Designing a minibinder against a DUF1579 domain protein

A lone tryptophan stands out in this binding site, set on a strand in a surface crowded with methionines. The target is a DUF1579 domain-containing protein from a Planctomycetota bacterium, and the binder is an 89-residue helical miniprotein that begins with a phenylalanine-rich loop. Nothing here is tested in the laboratory: all structures and binding effects are computed.

Target sequence: MTDQTAPPMPKPTAEHRLLKDHAGTWKVACKFYMEPGQPPMETNATEKIEMIGEFWTVSRYETSMMGAPFIGAATLGFEPHSGKFVSTWIDSMMPVLCQLSGKQKGDTLTLEGEFFSCMTNSVLKHRTTEKHISKNERIFEMFCVMPDGKELKMMTNHYKRA

Starting binder: FFFFFFPFPDLSEDQKEAMRELMKKPKELISKLKDPDKKAEIFQFFFFLFQYLYNFFRKKKGGNSPYSSKEALEIFKDELEEYFDKLKK

The two are predicted to dock like this:
Amino acid sequence: MTDQTAPPMPKPTAEHRLLKDHAGTWKVACKFYMEPGQPPMETNATEKIEMIGEFWTVSRYETSMMGAPFIGAATLGFEPHSGKFVSTWIDSMMPVLCQLSGKQKGDTLTLEGEFFSCMTNSVLKHRTTEKHISKNERIFEMFCVMPDGKELKMMTNHYKRA
Amino acid sequence: FFFFFFPFPDLSEDQKEAMRELMKKPKELISKLKDPDKKAEIFQFFFFLFQYLYNFFRKKKGGNSPYSSKEALEIFKDELEEYFDKLKK
Repeated sequence: MTDQTAPPMPKPTAEHRLLKDHAGTWKVACKFYMEPGQPPMETNATEKIEMIGEFWTVSRYETSMMGAPFIGAATLGFEPHSGKFVSTWIDSMMPVLCQLSGKQKGDTLTLEGEFFSCMTNSVLKHRTTEKHISKNERIFEMFCVMPDGKELKMMTNHYKRA
Repeated sequence: FFFFFFPFPDLSEDQKEAMRELMKKPKELISKLKDPDKKAEIFQFFFFLFQYLYNFFRKKKGGNSPYSSKEALEIFKDELEEYFDKLKK
């Protein structure tokens, strides 16, 4: 009568296996959109991404902002029970933990989250997209939703594998 | 990805010009420093001032303000230079 069933071992899904394409070192061309209708501010960054086991990536992002150093770090994973990708972001500029989640459709991963924005001194909704071009190239964009409901593009990052 | 820069809609053209002029100052000041930690500190202080000026303009849009956009800009540039002078030790 002692029917002992082994607990199910988590196994990587197809979504987890796609995370492996992120691993490596990337050169990033960054554009920041400060004002609608004006050229973006541009800089270059390096992002180094590693797998933690088979379920997660962790990254370190480094750039120079107007000649000053900037460092960020991110995680990305997939939670099978919810069917969602999940991500976090922290950086050297702001004491704000950014948390996002969302889904992949075709070649594009779309994430959303609500977190504090010092520009409005309030929590704003943000949306990101990451389009997979190849194992060596992807395009990231980030948008925010202003208090009046208007969605504005904040930045793009064009990734090419180093 | 990161989230600290932010578009500034809802400002008048002269307020936008003031914001654009303020953005020119930190690169100049940062170039005069050698210590990366001090460079980062000036950039952080600039970002604080930039955010404060944006909110000052946004809250004062169409309202009663004792300062023109150019006067506000000069106050904030002076604050940045004063901080730089204290840091430049």

Every mutation is in the binder, and each trial is compared with the parent sequence, the best design up to that point.

Trial 1. Problem: Gln44, in the binder's second helix, rests against the target's Met93. What does Q44F do? Solution: It is predicted to diminish binding, and the parent sequence stands. Phe44 still meets Met93, but the binder's Asn55 loses its hydrogen bond to the backbone of target Met119. The ring finds no new partner and may nudge the helix out of position.

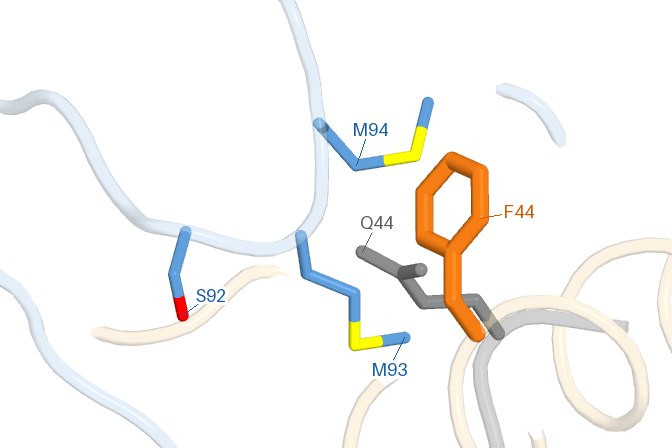
Q44F beside target Ser92, Met93 and Met94, with the old side chain gray, the new one orange and target residues blue. Here and below, any dashes link polar atoms that lie close in one sampled model; the text counts only contacts that most of the models share.

Trial 2. Problem: The binder's Phe1 touches target Trp89, Leu100 and Phe140, and its Pro9 touches Met146 and Leu152. Its Arg20 forms a salt bridge with target Glu35, and its Lys39 meets Ala68. How do F1D, P9S, R20S and K39Q fare together? Solution: The set is computed to be unfavorable and is dropped. Gln39 keeps its contact, but Asp1 only grazes Trp89, Ser9 has no lasting partner and the salt bridge is gone. Placing a charge at a hydrophobic patch and removing an ion pair are both plausible costs.

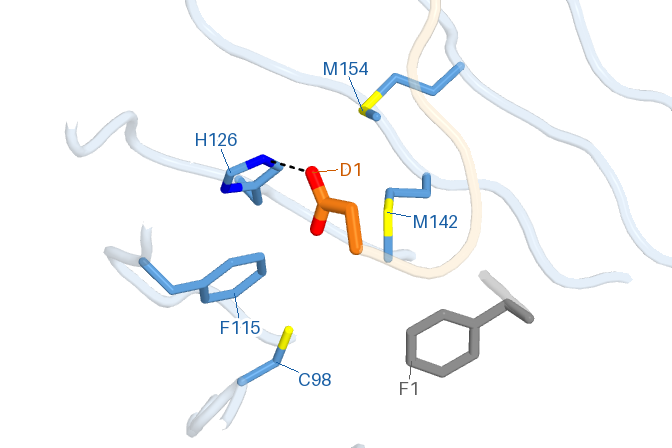
F1D, with the old binder laid onto the new pose, and target Cys98, Phe115, His126, Met142 and Met154.

Trial 3. Problem: Ile30, in the binder's first helix, lies against target Met66 and Gly67. What follows from I30L? Solution: The variant is predicted to bind far more weakly and is discarded. Leu30 touches the same residues, while the binder's Phe2 leaves target Phe32, Tyr61 and Met155 for Cys98, Phe115 and Met142. Isoleucine's shape may help seat the binder, though the local contacts do not explain so large an effect.

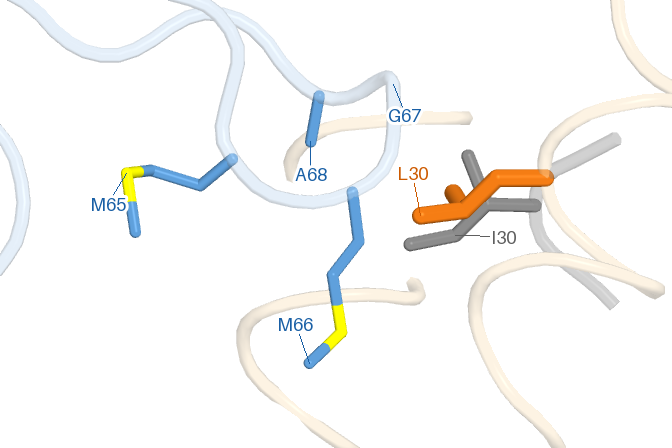
I30L beside target Met65, Met66, Gly67 and Ala68.

Trial 4. Problem: Phe43, in the binder's second helix, nestles among target Met65, Met66, Ala68 and Met93. What is the effect of F43L? Solution: Predicted binding is essentially unchanged, so the parent sequence stays. Leu43 reaches the same partners. Flexible methionines can mold around different shapes, which suggests that hydrophobic bulk matters more here than an aromatic ring.

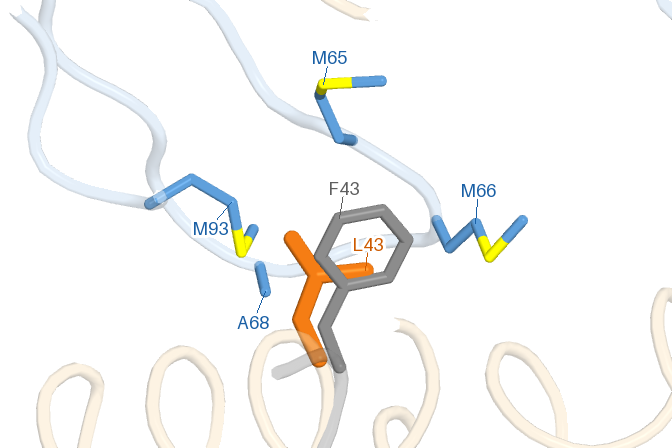
F43L among target Met65, Met66, Ala68 and Met93.

Trial 5. Problem: The binder's Phe6 touches target Met119, Thr120, Leu124, Cys144 and Met146. Its Phe8 meets Glu35 and Met34, with a backbone hydrogen bond to the latter. Its Ala40 touches Pro69, and its Phe50 touches Met34 and Met119. What comes of F6Y, F8V, A40V and F50M? Solution: The set is computed to be about neutral and is not kept. Tyr6 gains a hydrogen bond to target His126, and Val40 stays on Pro69. Val8 retains only the backbone bond, and Met50 makes no consistent contact. Gains and losses may cancel.

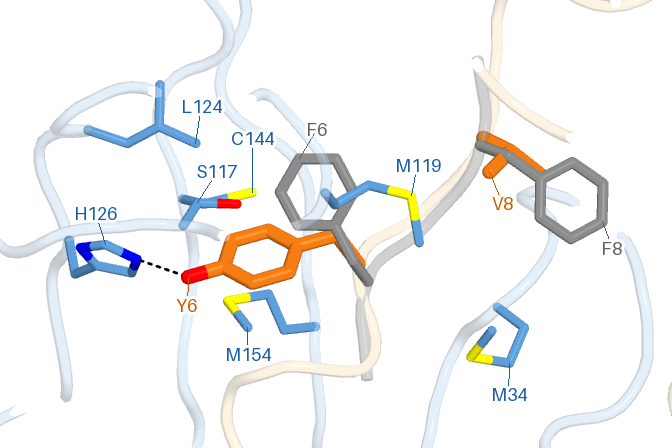
F6Y and F8V with target Met34, Ser117, Met119, Leu124, His126, Cys144 and Met154.

Trial 6. Problem: In the binder's opening loop, Phe1 lies by target Trp89, Phe4 by Met65 and Met93, Phe6 by Met119 and its neighbors, and Phe8 by Met34 and Glu35. How does the loop respond to F1E, F4L, F6R and F8Q? Solution: Together they are predicted to diminish binding severely, and they are rejected. The binder can no longer be placed reliably. Replacing so many rings, mostly with polar groups, probably removes too much hydrophobic contact, but no single mutation can be blamed.

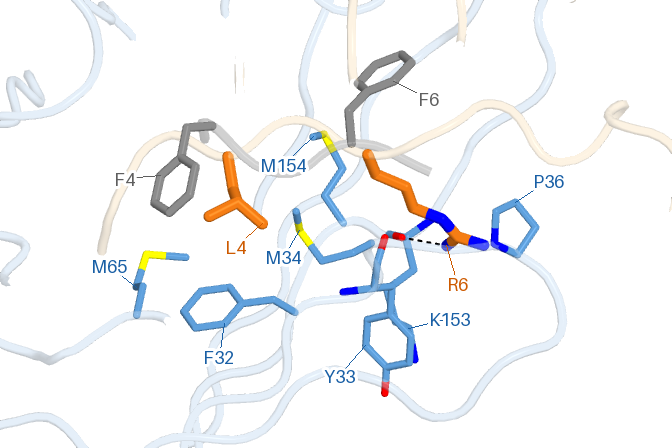
F6R and F4L with target Phe32, Tyr33, Met34, Pro36, Met65, Lys153 and Met154.

Trial 7. Problem: Asn55, in the binder's second helix, hydrogen-bonds to the backbone of target Met119. What does N55R do? Solution: It is predicted to boost binding and enters the parent sequence. Arg55 bonds to the backbone of target Cys118 and lies along Met119 and Thr120. Arginine likely suits this loop because its long stem can cover nonpolar atoms while its tip donates a hydrogen bond.

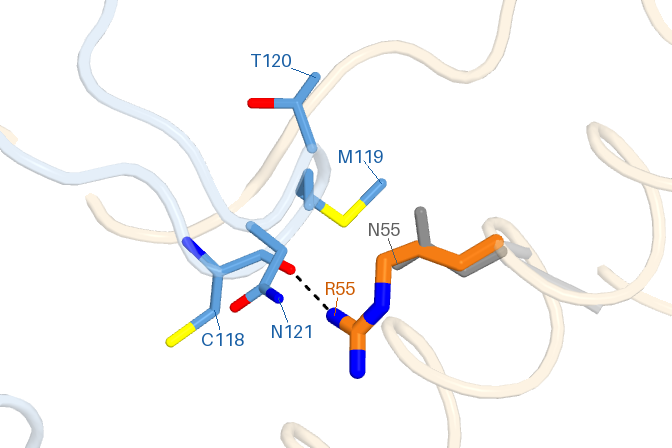
N55R beside target Cys118, Met119, Thr120 and Asn121.

Trial 8. Problem: The binder's Pro26 and Lys27, in the first helix, both touch target Met66, and its Lys39 touches Ala68. What happens with P26W, K27R and K39H? Solution: The combination is computed to be highly unfavorable and is set aside. No dependable bound arrangement emerges. A bulky tryptophan might crowd Met66, but there are no contacts to confirm this or to separate the mutations.

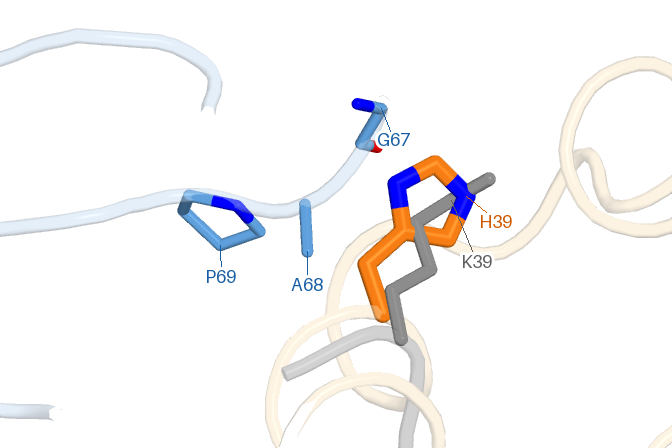
K39H with target Gly67, Ala68 and Pro69.

Trial 9. Problem: The binder's Phe1 now touches target Trp89, its Ile30 spans Met66, Gly67 and Ala68, and its Pro36 brushes Pro69. How do F1W, I30F and P36A fare? Solution: This variant is predicted to bind much more weakly, leaving the parent sequence in place. Yet Trp1 forms a backbone hydrogen bond to Trp89 and also reaches target Leu100, Phe140, Met142 and Met155. Phe30 and Ala36 keep the earlier partners. These contacts do not account for the loss, although trial 3 makes the replacement of Ile30 a suspect.

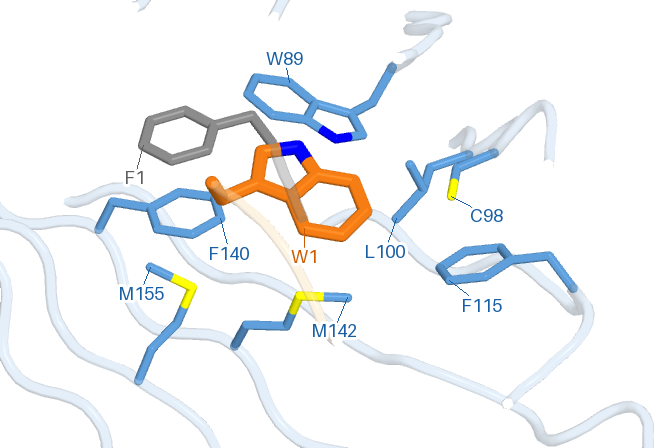
F1W with target Trp89, Cys98, Leu100, Phe115, Phe140, Met142 and Met155.

Trial 10. Problem: Lys16, in the binder's first helix, makes only glancing contact with target Glu35. What is the effect of K16L? Solution: It is predicted to diminish binding sharply and is not adopted. The complex loses any well-defined arrangement. Lysine may offer useful attraction to Glu35 or support the binder's own fold, but its faint contact does not explain the size of the change.

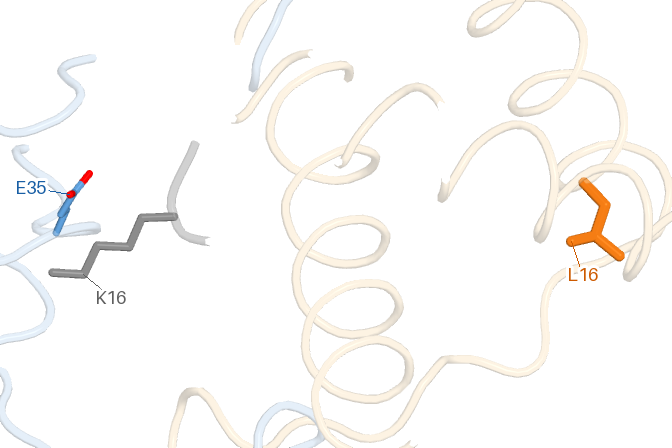
K16L near target Glu35, with the variant laid onto the earlier design's pose.

Trial 11. Problem: At this stage the binder's Phe3 touches target Met155, its Pro9 touches Leu152, and its Gln51, in the second helix, touches Cys118 and Met119. What results from F3R, P9S and Q51A? Solution: The set is computed to be favorable and is carried forward. Arg3 lies against target Cys98, Phe115 and Met142, Ser9 meets target Pro36, and Ala51 keeps its predecessor's partners. The binder's Phe1 gains a backbone hydrogen bond to Trp89, and its Asp10 no longer sits near the like charge of target Asp148. The loop may have settled better, but the credit cannot be divided, and P9S also belongs to the unfavorable set in trial 2.

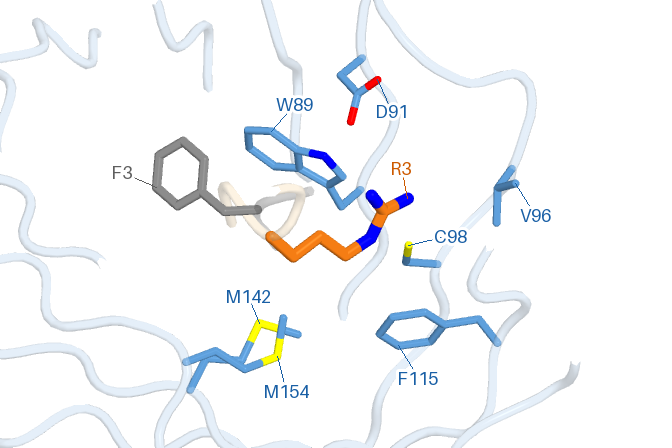
F3R with target Trp89, Asp91, Val96, Cys98, Phe115, Met142 and Met154.

Trial 12. Problem: The binder's Arg3 touches target Cys98, Phe115 and Met142, and its Met23 touches Met34. Its Phe43 sits among Met65, Met66, Ala68 and Met93, and its Phe47 meets Met93 and Cys118. What do R3Y, M23L, F43Y and F47Y do? Solution: Binding is predicted to be far weaker, and none is retained. Tyr3 shifts toward target Met94 and Val96, while Leu23 only skims Met34 and Met66. Tyr43 and Tyr47 keep the old contacts, but may bring hydroxyls into nonpolar surroundings without hydrogen-bond partners.

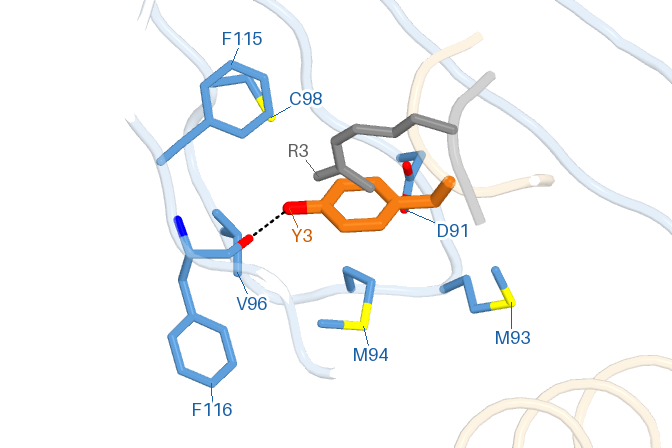
R3Y with target Asp91, Met93, Met94, Val96, Cys98, Phe115 and Phe116.

Trial 13. Problem: The binder's Phe5 grazes target Met154, its Lys27 touches Met66, and its Phe43 bridges Met65, Met66, Ala68 and Met93. How do F5Y, K27A and F43V fare? Solution: They are computed to be strongly unfavorable together, so the parent sequence holds. Tyr5 reaches target Cys144, Met146 and Met154, but Ala27 loses Met66 and Val43 falls short of Met93. The binder's Pro26 also slips off Met66. The shorter side chains probably loosen the hold on this region.

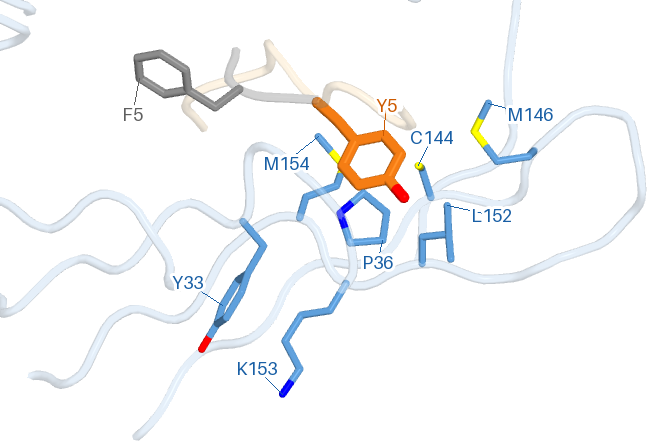
F5Y with target Tyr33, Pro36, Cys144, Met146, Leu152, Lys153 and Met154.

Trial 14. Problem: The binder's Phe4 touches target Met93 and Met94, its Lys39 touches Ala68, its Ala40 touches Pro69, and its Phe43 fills the space by Met65, Met66 and Met93. What follows from F4I, K39A, A40G and F43D? Solution: The set is predicted to diminish binding greatly and is dropped. Where the binder sits becomes uncertain. Aspartate is a poor match for methionines and glycine tends to destabilize helices, so either could contribute.

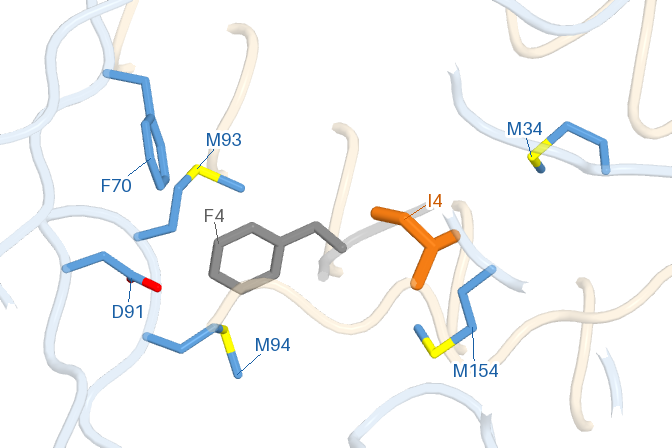
F4I with target Met34, Phe70, Asp91, Met93, Met94 and Met154, the variant laid onto the earlier design's pose.

Trial 15. Problem: The binder's Phe8 touches target Met34 and Glu35, with a backbone hydrogen bond to Met34. Its Gln44 now touches Met93 and bonds to that residue's backbone. Its Pro66, in a loop, and Lys88, in the third helix, have no regular target partner. What comes of F8L, Q44R, P66K and K88M? Solution: The variant is predicted to bind more tightly and becomes the parent sequence. Leu8 preserves the backbone bond and the Glu35 contact, and Arg44 lies on Met93 without the hydrogen bond. Lys66 and Met88 remain off the interface. The binder's Phe47 picks up target Met94, and its Phe48 picks up Cys118. The second helix may sit more snugly, though no one mutation is shown to be responsible.

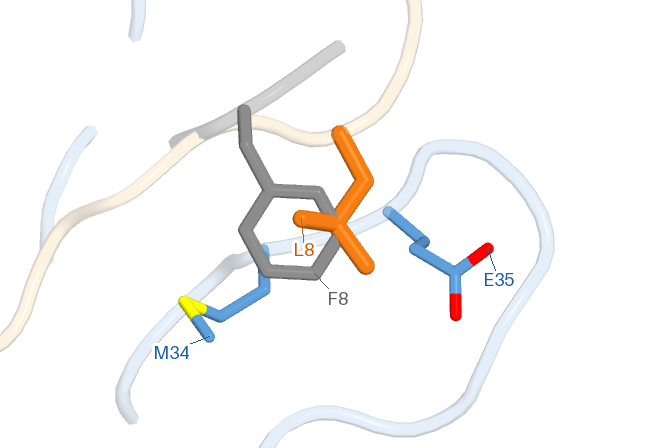
F8L beside target Met34 and Glu35.

The design from trial 15 is the best overall, carrying F3R, F8L, P9S, Q44R, Q51A, N55R, P66K and K88M. It is predicted to bind far more tightly than the starting binder, with a confidently modelled interface.

Final binder: FFRFFFPLSDLSEDQKEAMRELMKKPKELISKLKDPDKKAEIFRFFFFLFAYLYRFFRKKKGGNSKYSSKEALEIFKDELEEYFDKLMK

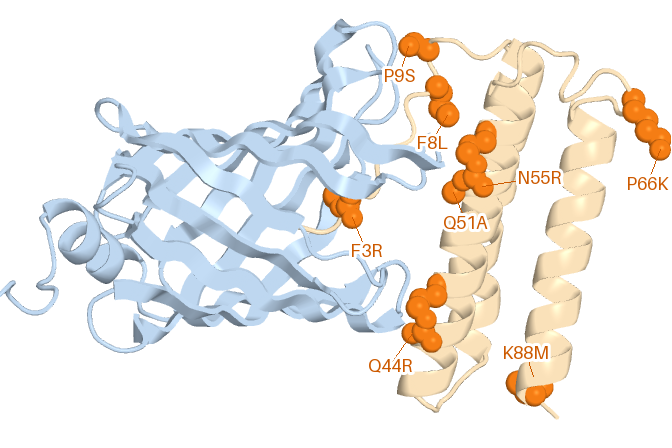
The final complex, with the target pale blue, the binder pale orange and side chains that differ from the start as orange spheres.

The predictions favor a largely hydrophobic binder with a few well-placed polar groups. In the opening loop they favor Phe1 against target Trp89, Leu100 and Phe140, and a run of aromatic side chains over the nearby methionines. Arginine fits at binder position 3, near target Phe115, and in the final model it bonds to the backbone of Phe116. Position 8 bonds to target Met34 through its backbone, and does so with phenylalanine, valine or leucine.

In the helices, the predictions favor Ile30 at target Met66 and Gly67, phenylalanine or leucine at position 43, and Phe47 against target Met93, Met94 and Cys118. They favor Arg55 along the target's Cys118 loop, the only gain traced to a single mutation, and keeping the binder's Lys16 and Arg20 near target Glu35.

They disfavor leucine at binder position 16 or 30 and phenylalanine at 44, each tested alone. With less certainty, since these come in combinations, they disfavor acidic residues or tryptophan at position 1, small or polar side chains at 43, and disturbing Pro26 and Lys27 beside target Met66.